# A minibinder against ribose-5-phosphate isomerase

The target was ribose-5-phosphate isomerase from Clostridiaceae.

Target sequence: MSIEEKYELIIRAICEVKGIEKDDIFTILKDNNCKYLLFLMMRKYKCNYTDRVKEKLNINNNRTINTNLKKAKEKFLINRDFRETYFEISNLVQNEIKKTGEKIS

Starting binder: MEELIKAIMKKAKKPKKTKKKGKNKKNKDLIYELKIIQKIMMAIIEYLEEIMEKNGGDDDEADRRYNSLIRKLLSVFDGYTEPVERIIRSQ

Co-folded model of the target and the binder:
């Protein structure tokens, strides 16, 4: 699965779980909790920050990535509801990765 | 990993026989203990994240096992940290 496919899958999964209109990246970026979930999922699935992805996320430097990821990890550690949302999103992503693998083979 | 979790739980469950003292001193001791637990939890999470990042979602069974471990670990620590948060809020 390509980096772009992983990125789109992660966005879709966040929107599905959070009740956000499909692929509405602007709403994700405006809500800190959704943004933190995005950064955690990008790291989990090795979704590299290519120039195109950075442009879509309006990221001008790598320090922004590291700062948000650190804050996201701290929230994951402390907040039970945030963790449960993380696991719901992860489950959706894993299910789609498994379905894609079954279709190709 | 279960051995590490047991050691942390045993330390956290030891009763402290303290008479009622100034509210600030008891709260400082509890905040200090919370910070130690958070550091241990961060170290464990960072270790597990390194393993999961190497997987990258490729091994679905391994991914679900790591999610289960993290959920169980933090569920145990949630039970320890909530009383401390209530004390902080009551100030």
């Amino acid at each position: 699965m390509s980096i772009e496919e992983k990125y789109e899958l992660i966005i879709r999964a966040i929107c599905e779980v959070k009740g956000i209109e499909k692929d509405d990246i602007f709403t994700i970026l405006k809500d800190n909790n959704c943004k933190y979930l995005l950064f955690l999922m990008m790291r989990k699935y090795k979704c590299n920050y290519t120039d195109r992805v950075k442009e879509k996320l309006n990221i001008n430097n790598n320090r922004t990535i590291n700062t948000n990821l650190k804050k996201a990890k701290e929230k994951f550690l402390i907040n039970r509801d945030f963790r449960e949302t993380y696991f719901e999103i992860s489950n959706l992503v894993q299910n789609e990765i498994k379905k894609t693998g079954e279709k190709i083979s | 990993m279960e051995e590490l979790i047991k050691a942390i739980m045993k330390k956290a469950k030891k009763p402290k026989k303290t008479k009622k003292k100034g509210k600030n001193k008891k709260n400082k001791d509890l905040i200090y203990e919370l910070k130690i637990i958070q550091k241990i939890m961060m170290a464990i999470i960072e270790y597990l994240e390194e393993i999961m990042e190497k997987n990258g979602g490729d091994d679905d069974e391994a991914d679900r096992r790591y999610n289960s471990l993290i959920r169980k670990l933090l569920s145990v620590f949630d039970g320890y940290t909530e009383p401390v948060e209530r004390i902080i809020r009551s100030q």

All structures and binding effects here were computed, and none was tested experimentally.

## The binder's helix 2 and adjoining loop

We began with K54P and G57R, a candidate whose predicted binding underperformed the starting sequence. K54, in helix 2, and G57, in the loop, had made backbone hydrogen bonds to target K46 and Q94, respectively. Neither replacement kept a steady contact. Proline restricts the backbone and glycine frees it, so both changes may have disturbed this turn.

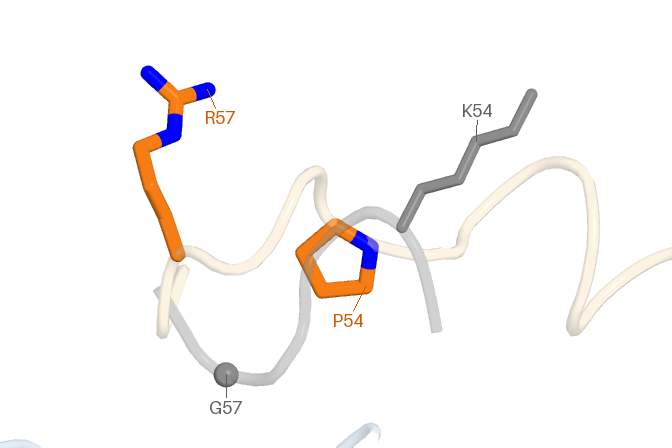
G57R and K54P, with the old binder laid onto the new pose and no target residue near enough to draw; close-ups show old side chains gray, new ones orange and target residues blue. The close-ups each come from a single predicted structure, whose polar contacts are dashed; a bond that most other predictions lack is treated as absent in the text.

With G56F in the loop and E85W in helix 3, the modeled binder held the target about as firmly. G56 had only grazed target K6 and K44 through K46, and E85 had no steady contact. The pose shifted, but neither aromatic ring found a partner, and we kept the parent sequence.

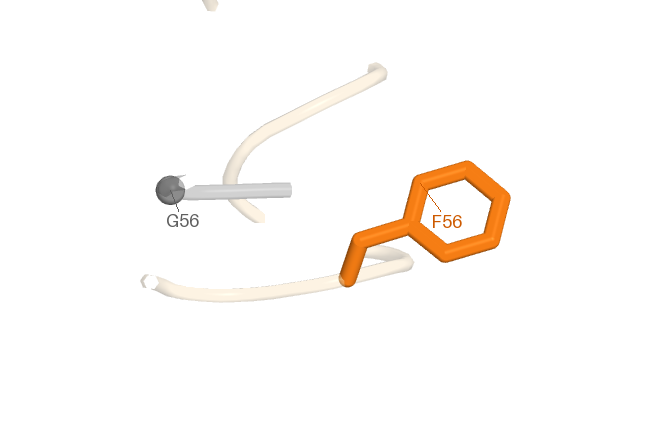
G56F, with the old binder laid onto the new pose and no target residue near enough to draw.

With E53K in helix 2 and E82D in helix 3, predicted engagement faded. E53 had packed against target R43 and formed a salt bridge with it, while E82 had no steady partner. The candidate could not be placed reliably, possibly because lysine put a positive charge beside that arginine.

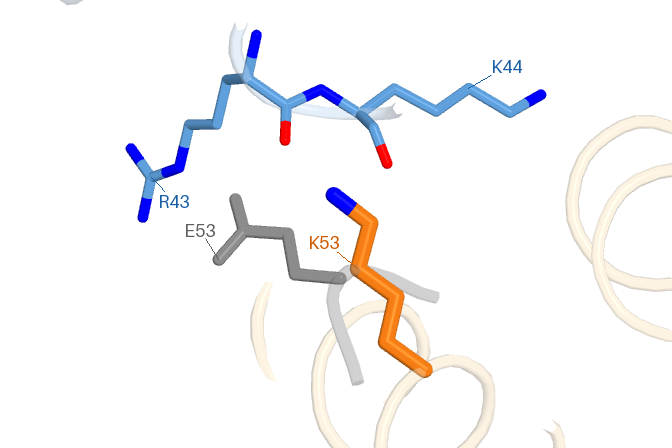
E53K laid onto the parent's pose, beside target R43 and K44.

Once K54M and D60V were present, the modeled hold loosened. Methionine lost the backbone bond to target K46. In helix 3, valine traded a hydrogen bond to target Q94 for packing against Q94 and K98. Binder E53 also let go of target R43, so the cost was hard to assign.

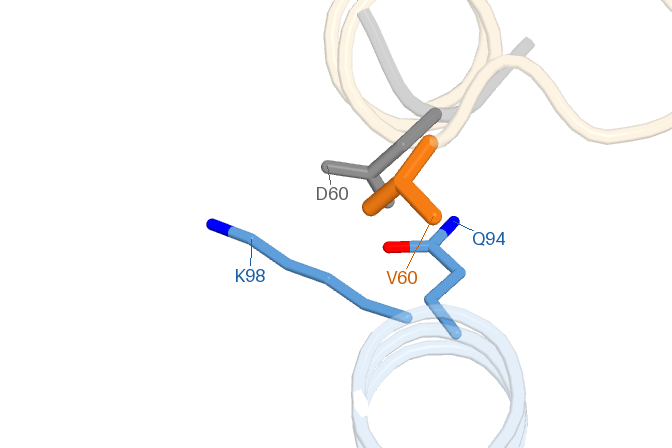
D60V beside target Q94 and K98.

## Helices 2 and 3 across the target surface

For M42Y, D63Q and R71H, predicted binding was far weaker. M42, in helix 2, had packed on target L77. In helix 3, D63 and R71 had formed salt bridges with target K44 and E84, respectively. No dependable pose emerged, and removing those complementary charges was one plausible cause.

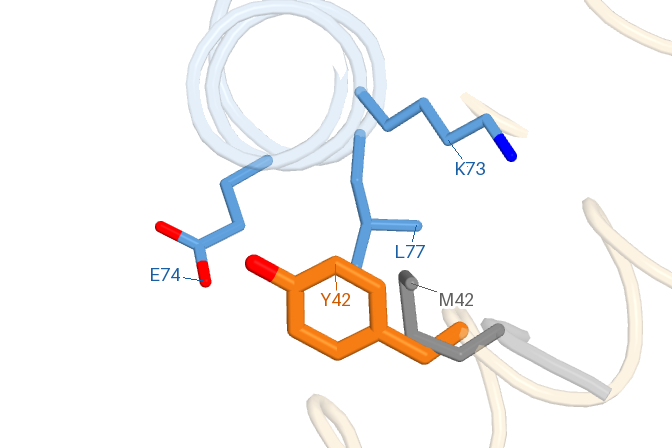
M42Y laid onto the parent's pose, near target K73, E74 and L77.

The predicted effect of I70L and E82D, both in helix 3, was that binding got stronger. Isoleucine had packed on target F76, whereas leucine, which branches farther from the backbone, reached F87 as well. D82 gained a salt bridge to target R80 where glutamate had had no steady contact. Either could have helped, and this candidate became the parent sequence.

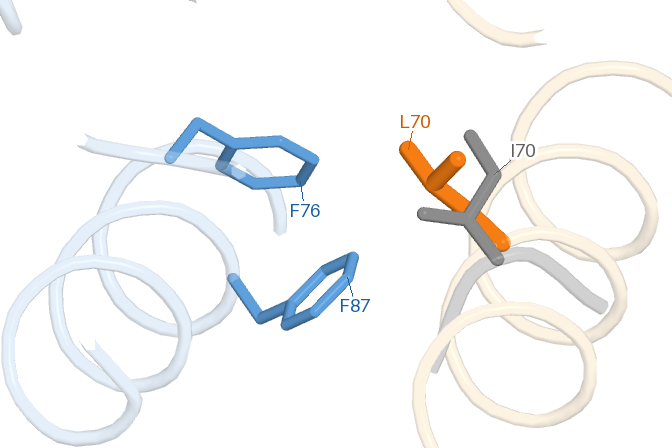
I70L beside target F76 and F87.

With N67D and F77Y in helix 3, predicted binding fell short of the new parent sequence. N67 had hydrogen-bonded to target K44 and S90 and packed on F87. Aspartate formed a salt bridge with K44 and bonded to S90 and Q94, but left F87. Tyrosine, like phenylalanine, packed on target L77. Binder E49 and E53 also lost their packing on target R43.

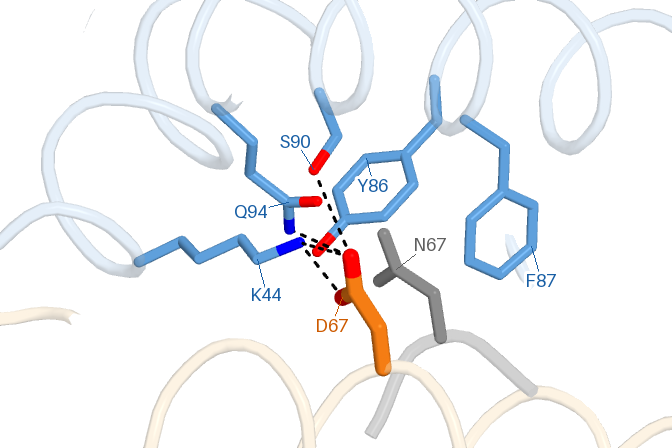
N67D among target K44, Y86, F87, S90 and Q94.

With E50G and E53D in helix 2 and Y66I in helix 3, the binder was expected to hold far less firmly. E50 had only brushed target R43, E53 had paired with its charge, and Y66 had packed on target K44. No reliable pose remained. Glycine may have destabilized the helix, or the smaller side chains may have fallen short of their partners.

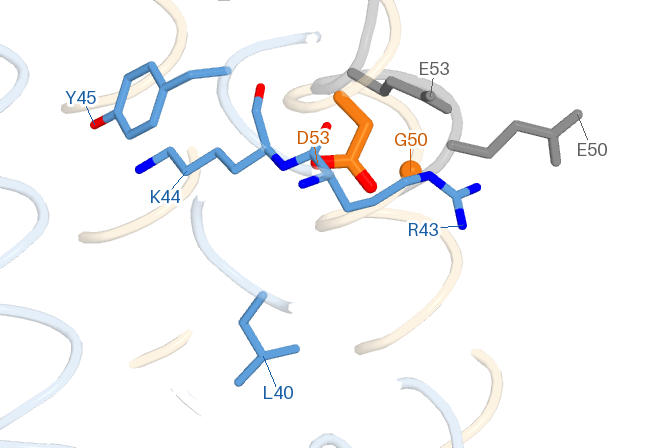
E53D and E50G laid onto the parent's pose, near target L40, R43, K44 and Y45.

Pairing M52H in helix 2 with N67D weakened the modeled engagement. Methionine had grazed target K44, and histidine made no steady contact. D67 formed a salt bridge with K44 while retaining target F87 and S90, but the binder's loop lost backbone bonds to target K6 and Q94. Those losses may have outweighed the new charge pair.

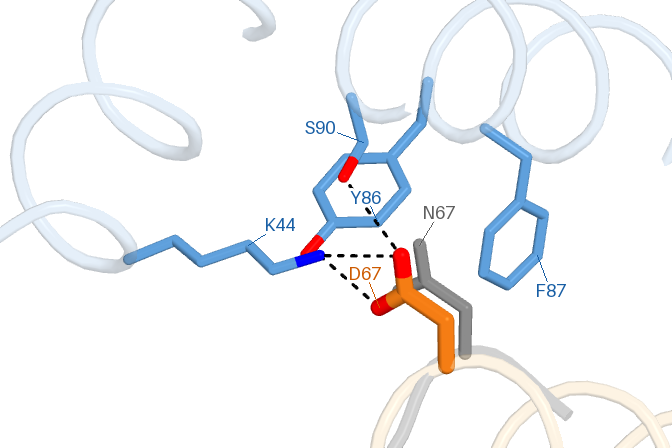
N67D beside target K44, Y86, F87 and S90.

## The binder's helices near target K73, R83 and F87

When E49D in helix 2 came with L74S in helix 3, the predicted hold tightened. Aspartate kept the salt bridge to target K73 and the packing on R43, but lost the salt bridge to R43. Serine retained only target R83, giving up leucine's contacts with F76 and L77. Meanwhile, binder M42 gained target K70, and I45 gained K73 and L77. Smaller side chains perhaps let helix 2 settle closer. Both replacements entered the parent sequence.

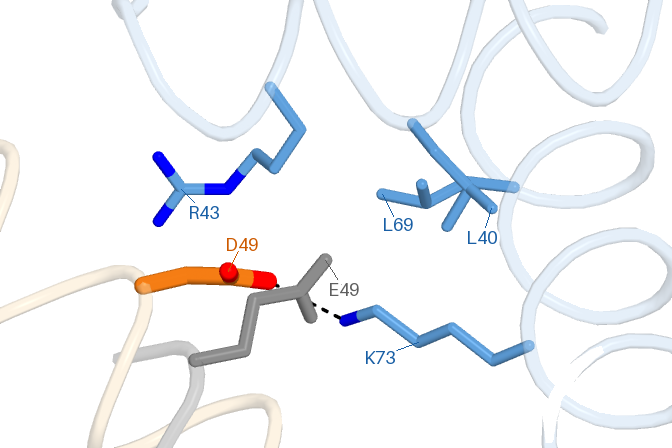
E49D among target L40, R43, L69 and K73.

On this background, N67D with F77Y was predicted to bind much more weakly. D67 gained a salt bridge to target K44 and hydrogen bonds to Y86 and Q94, while Y77 added target I78 to L77. However, binder M42, M52 and E53 lost packing on target K70, K44 and K46, respectively. The local gains may have come at helix 2's expense.

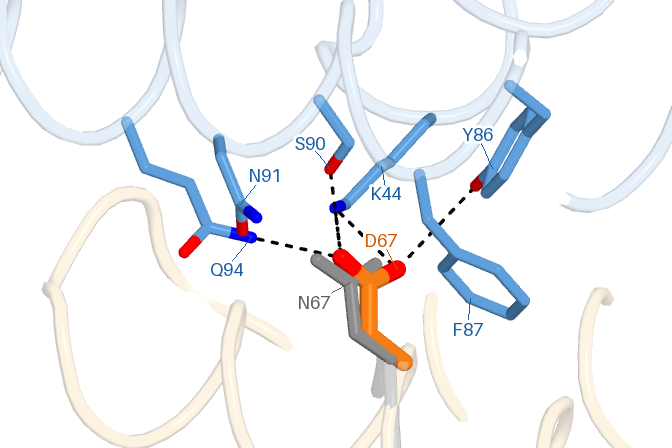
N67D among target K44, Y86, F87, S90, N91 and Q94.

The expected effect of G56I, R71Y and F77I was that binding got far weaker. In the loop, isoleucine lost glycine's backbone bond to target K6 and merely brushed K46. In helix 3, Y71 and I77 still packed on target F87 and L77, respectively, but binder M42 lost target K70 and E53 lost its salt bridge to K46. No single replacement could be blamed.

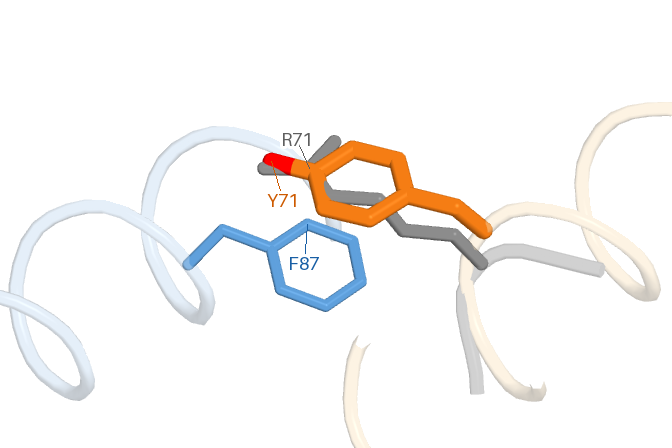
R71Y beside target F87.

The candidate with I40V, D60V and N67D was predicted to outperform the parent sequence. Position 40, in helix 2, had no steady contact before or after. V60 kept the packing on target K98 but gave up the salt bridge to it and the hydrogen bond to Q94. D67 formed a salt bridge with target K44, bonded to Y86, S90 and Q94, and packed on F87. Binder M52 and D63 also gained packing on target Y45. We carried all three forward. Since D60V and N67D had appeared in candidates predicted to be weaker, their value seemed to depend on the accompanying sequence.

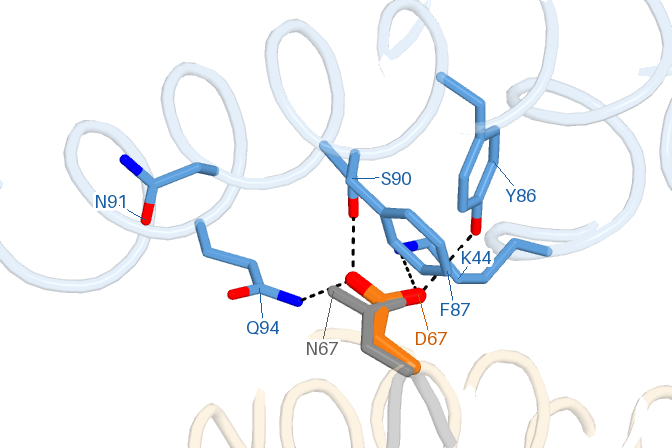
N67D surrounded by target K44, Y86, F87, S90, N91 and Q94.

## Binder side chains facing target L77 and K44

With M42L, M52H and F77Y, the modeled binder held less firmly. Leucine kept target K73, E74 and L77 but lacked methionine's reach to K70. Histidine traded packing on target Y45 for hydrogen bonds involving K44 and K46, and tyrosine added target I78. Binder E53 lost its salt bridge to target K46, and G56 its backbone bond to K6.

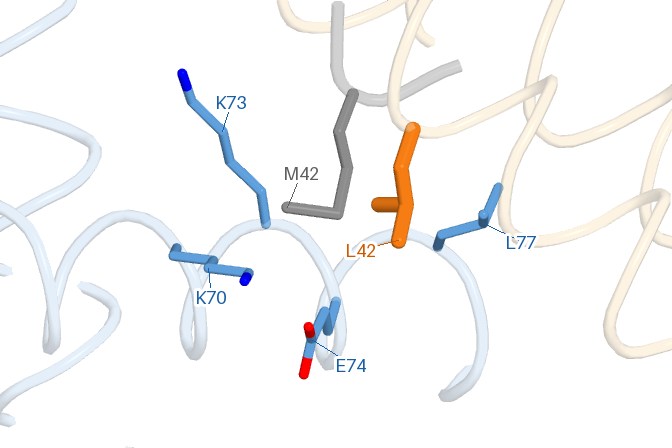
M42L beside target K70, K73, E74 and L77.

With just M42L and F77Y, computed engagement again faded. Leucine missed target K70, tyrosine reached I78, and the same links from binder E53 and G56 disappeared. The predicted decline therefore did not require histidine at 52.

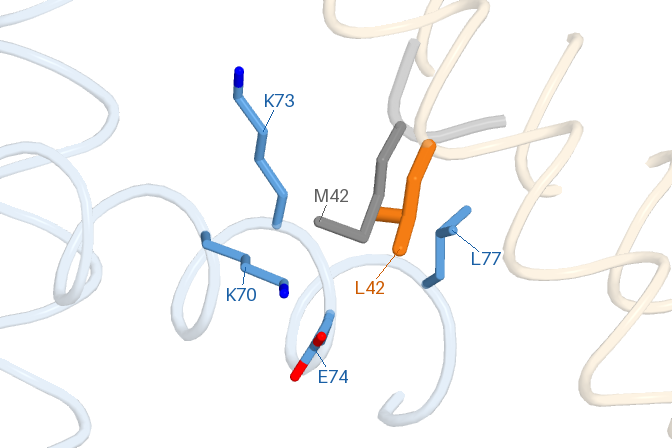
M42L facing target K70, K73, E74 and L77.

When M52H and F77Y were paired, the predicted hold loosened too. Histidine kept target K44 but lost Y45, tyrosine touched L77 and I78, and the same E53 and G56 links vanished. F77Y was common to all three candidates, suggesting that its added hydroxyl disturbed the fit, although it was never tried alone.

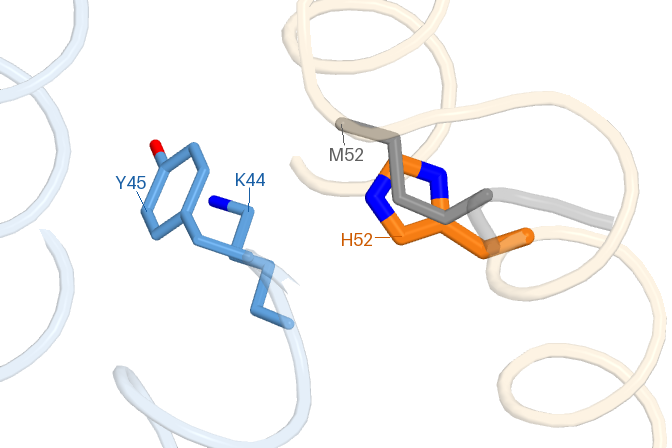
M52H beside target K44 and Y45.

## Polar contacts around target R43, K44 and E84

For I5M, E53Q and G57P, predicted binding was essentially unchanged. Position 5, in helix 1, remained without a steady contact. Glutamine gave up salt bridges to target R43 and K46 but packed on R43 and bonded to its backbone. P57 took over the loop's backbone bond to target K6 from G56. Binder E46 and D49 gained salt bridges to target K73 and R43, respectively, perhaps compensating. We kept the parent sequence.

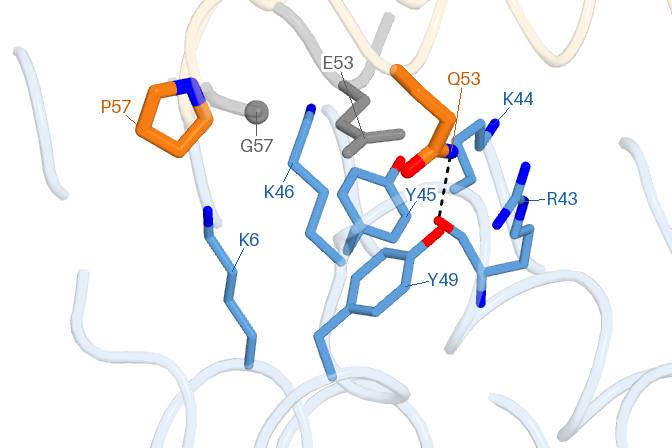
E53Q and G57P near target K6, R43, K44, Y45, K46 and Y49.

The predicted effect of M42F and D63N was that binding got much weaker. In helix 2, phenylalanine kept target K70, K73 and E74 but lost L77. In helix 3, asparagine still packed on target K44, Y45 and Q94, yet lost the salt bridge to K44 and the hydrogen bonds to Y45 and Q94. As it resembles aspartate in shape, the missing charge may have mattered, though the ring at 42 could also have contributed.

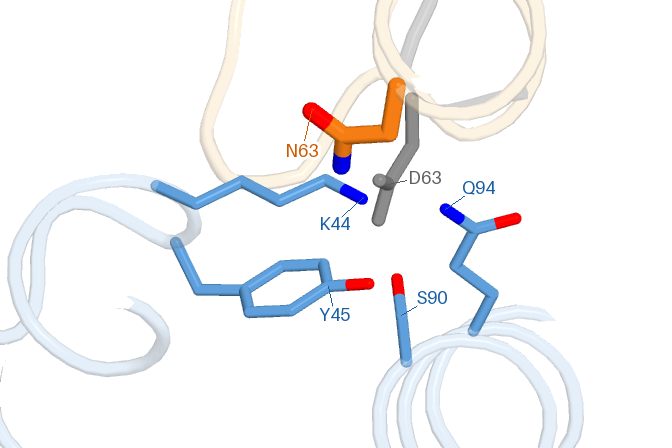
D63N among target K44, Y45, S90 and Q94.

With R71H and S74P, both in helix 3, predicted binding fell far below the parent sequence. R71 had formed a salt bridge with target E84 and packed on F87, while S74 had rested against target R83. The candidate had no trustworthy pose. Histidine is shorter and mostly neutral, and proline disrupts helices, so either could have been responsible.

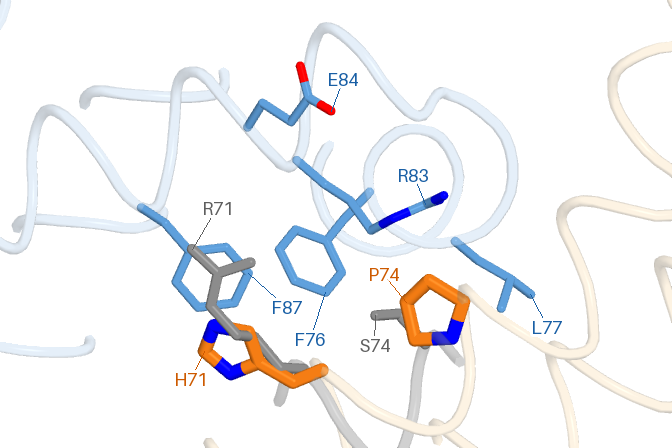
S74P and R71H laid onto the parent's pose, near target F76, L77, R83, E84 and F87.

## What this target wanted

The best design carried I40V, E49D, D60V, N67D, I70L, L74S and E82D. It was predicted to bind far better than the starting binder, with a confidently modeled interface.

Final binder: MEELIKAIMKKAKKPKKTKKKGKNKKNKDLIYELKIIQKVMMAIIEYLDEIMEKNGGDDVEADRRYDSLLRKLSSVFDGYTDPVERIIRSQ

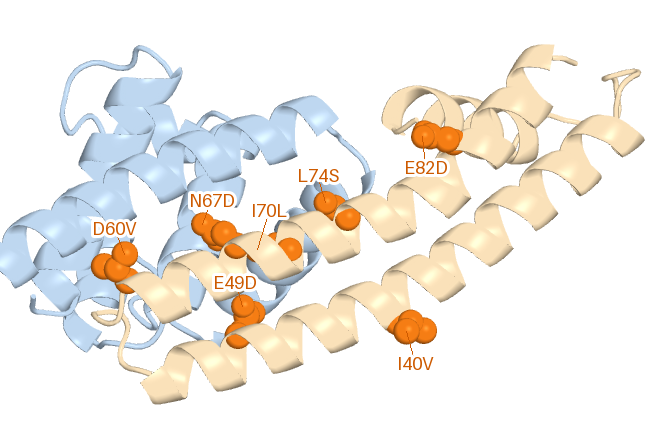
The final complex, with the target pale blue, the binder pale orange and side chains that differ from the start as orange spheres.

The predictions favored acidic side chains facing the target's many positive charges: binder D63 and D67 at K44, D49 at K73, E53 at R43 and K46, and D78 and D82 at R80. Neutral glutamine was tolerated at 53 in one combination. Binder R71 supplied the opposite charge for target E84.

They also favored well-fitted nonpolar packing: binder L70 against target F76, Y86 and F87, M41, I45 and F77 against L77, flexible M42 from K70 to L77, and M52 against K44 and Y45. Small side chains sufficed at 60 and 74.

The changes to avoid, judging from combinations predicted to bind more weakly, were lysine or aspartate at 53, neutral amides at 63, aromatics or leucine at 42, histidine at 52, losing arginine at 71, tyrosine or isoleucine at 77, and proline within these helices. Because replacements always came together, these preferences remained inferences. Above all, the predictions favored new contacts that left both helices well seated on the target.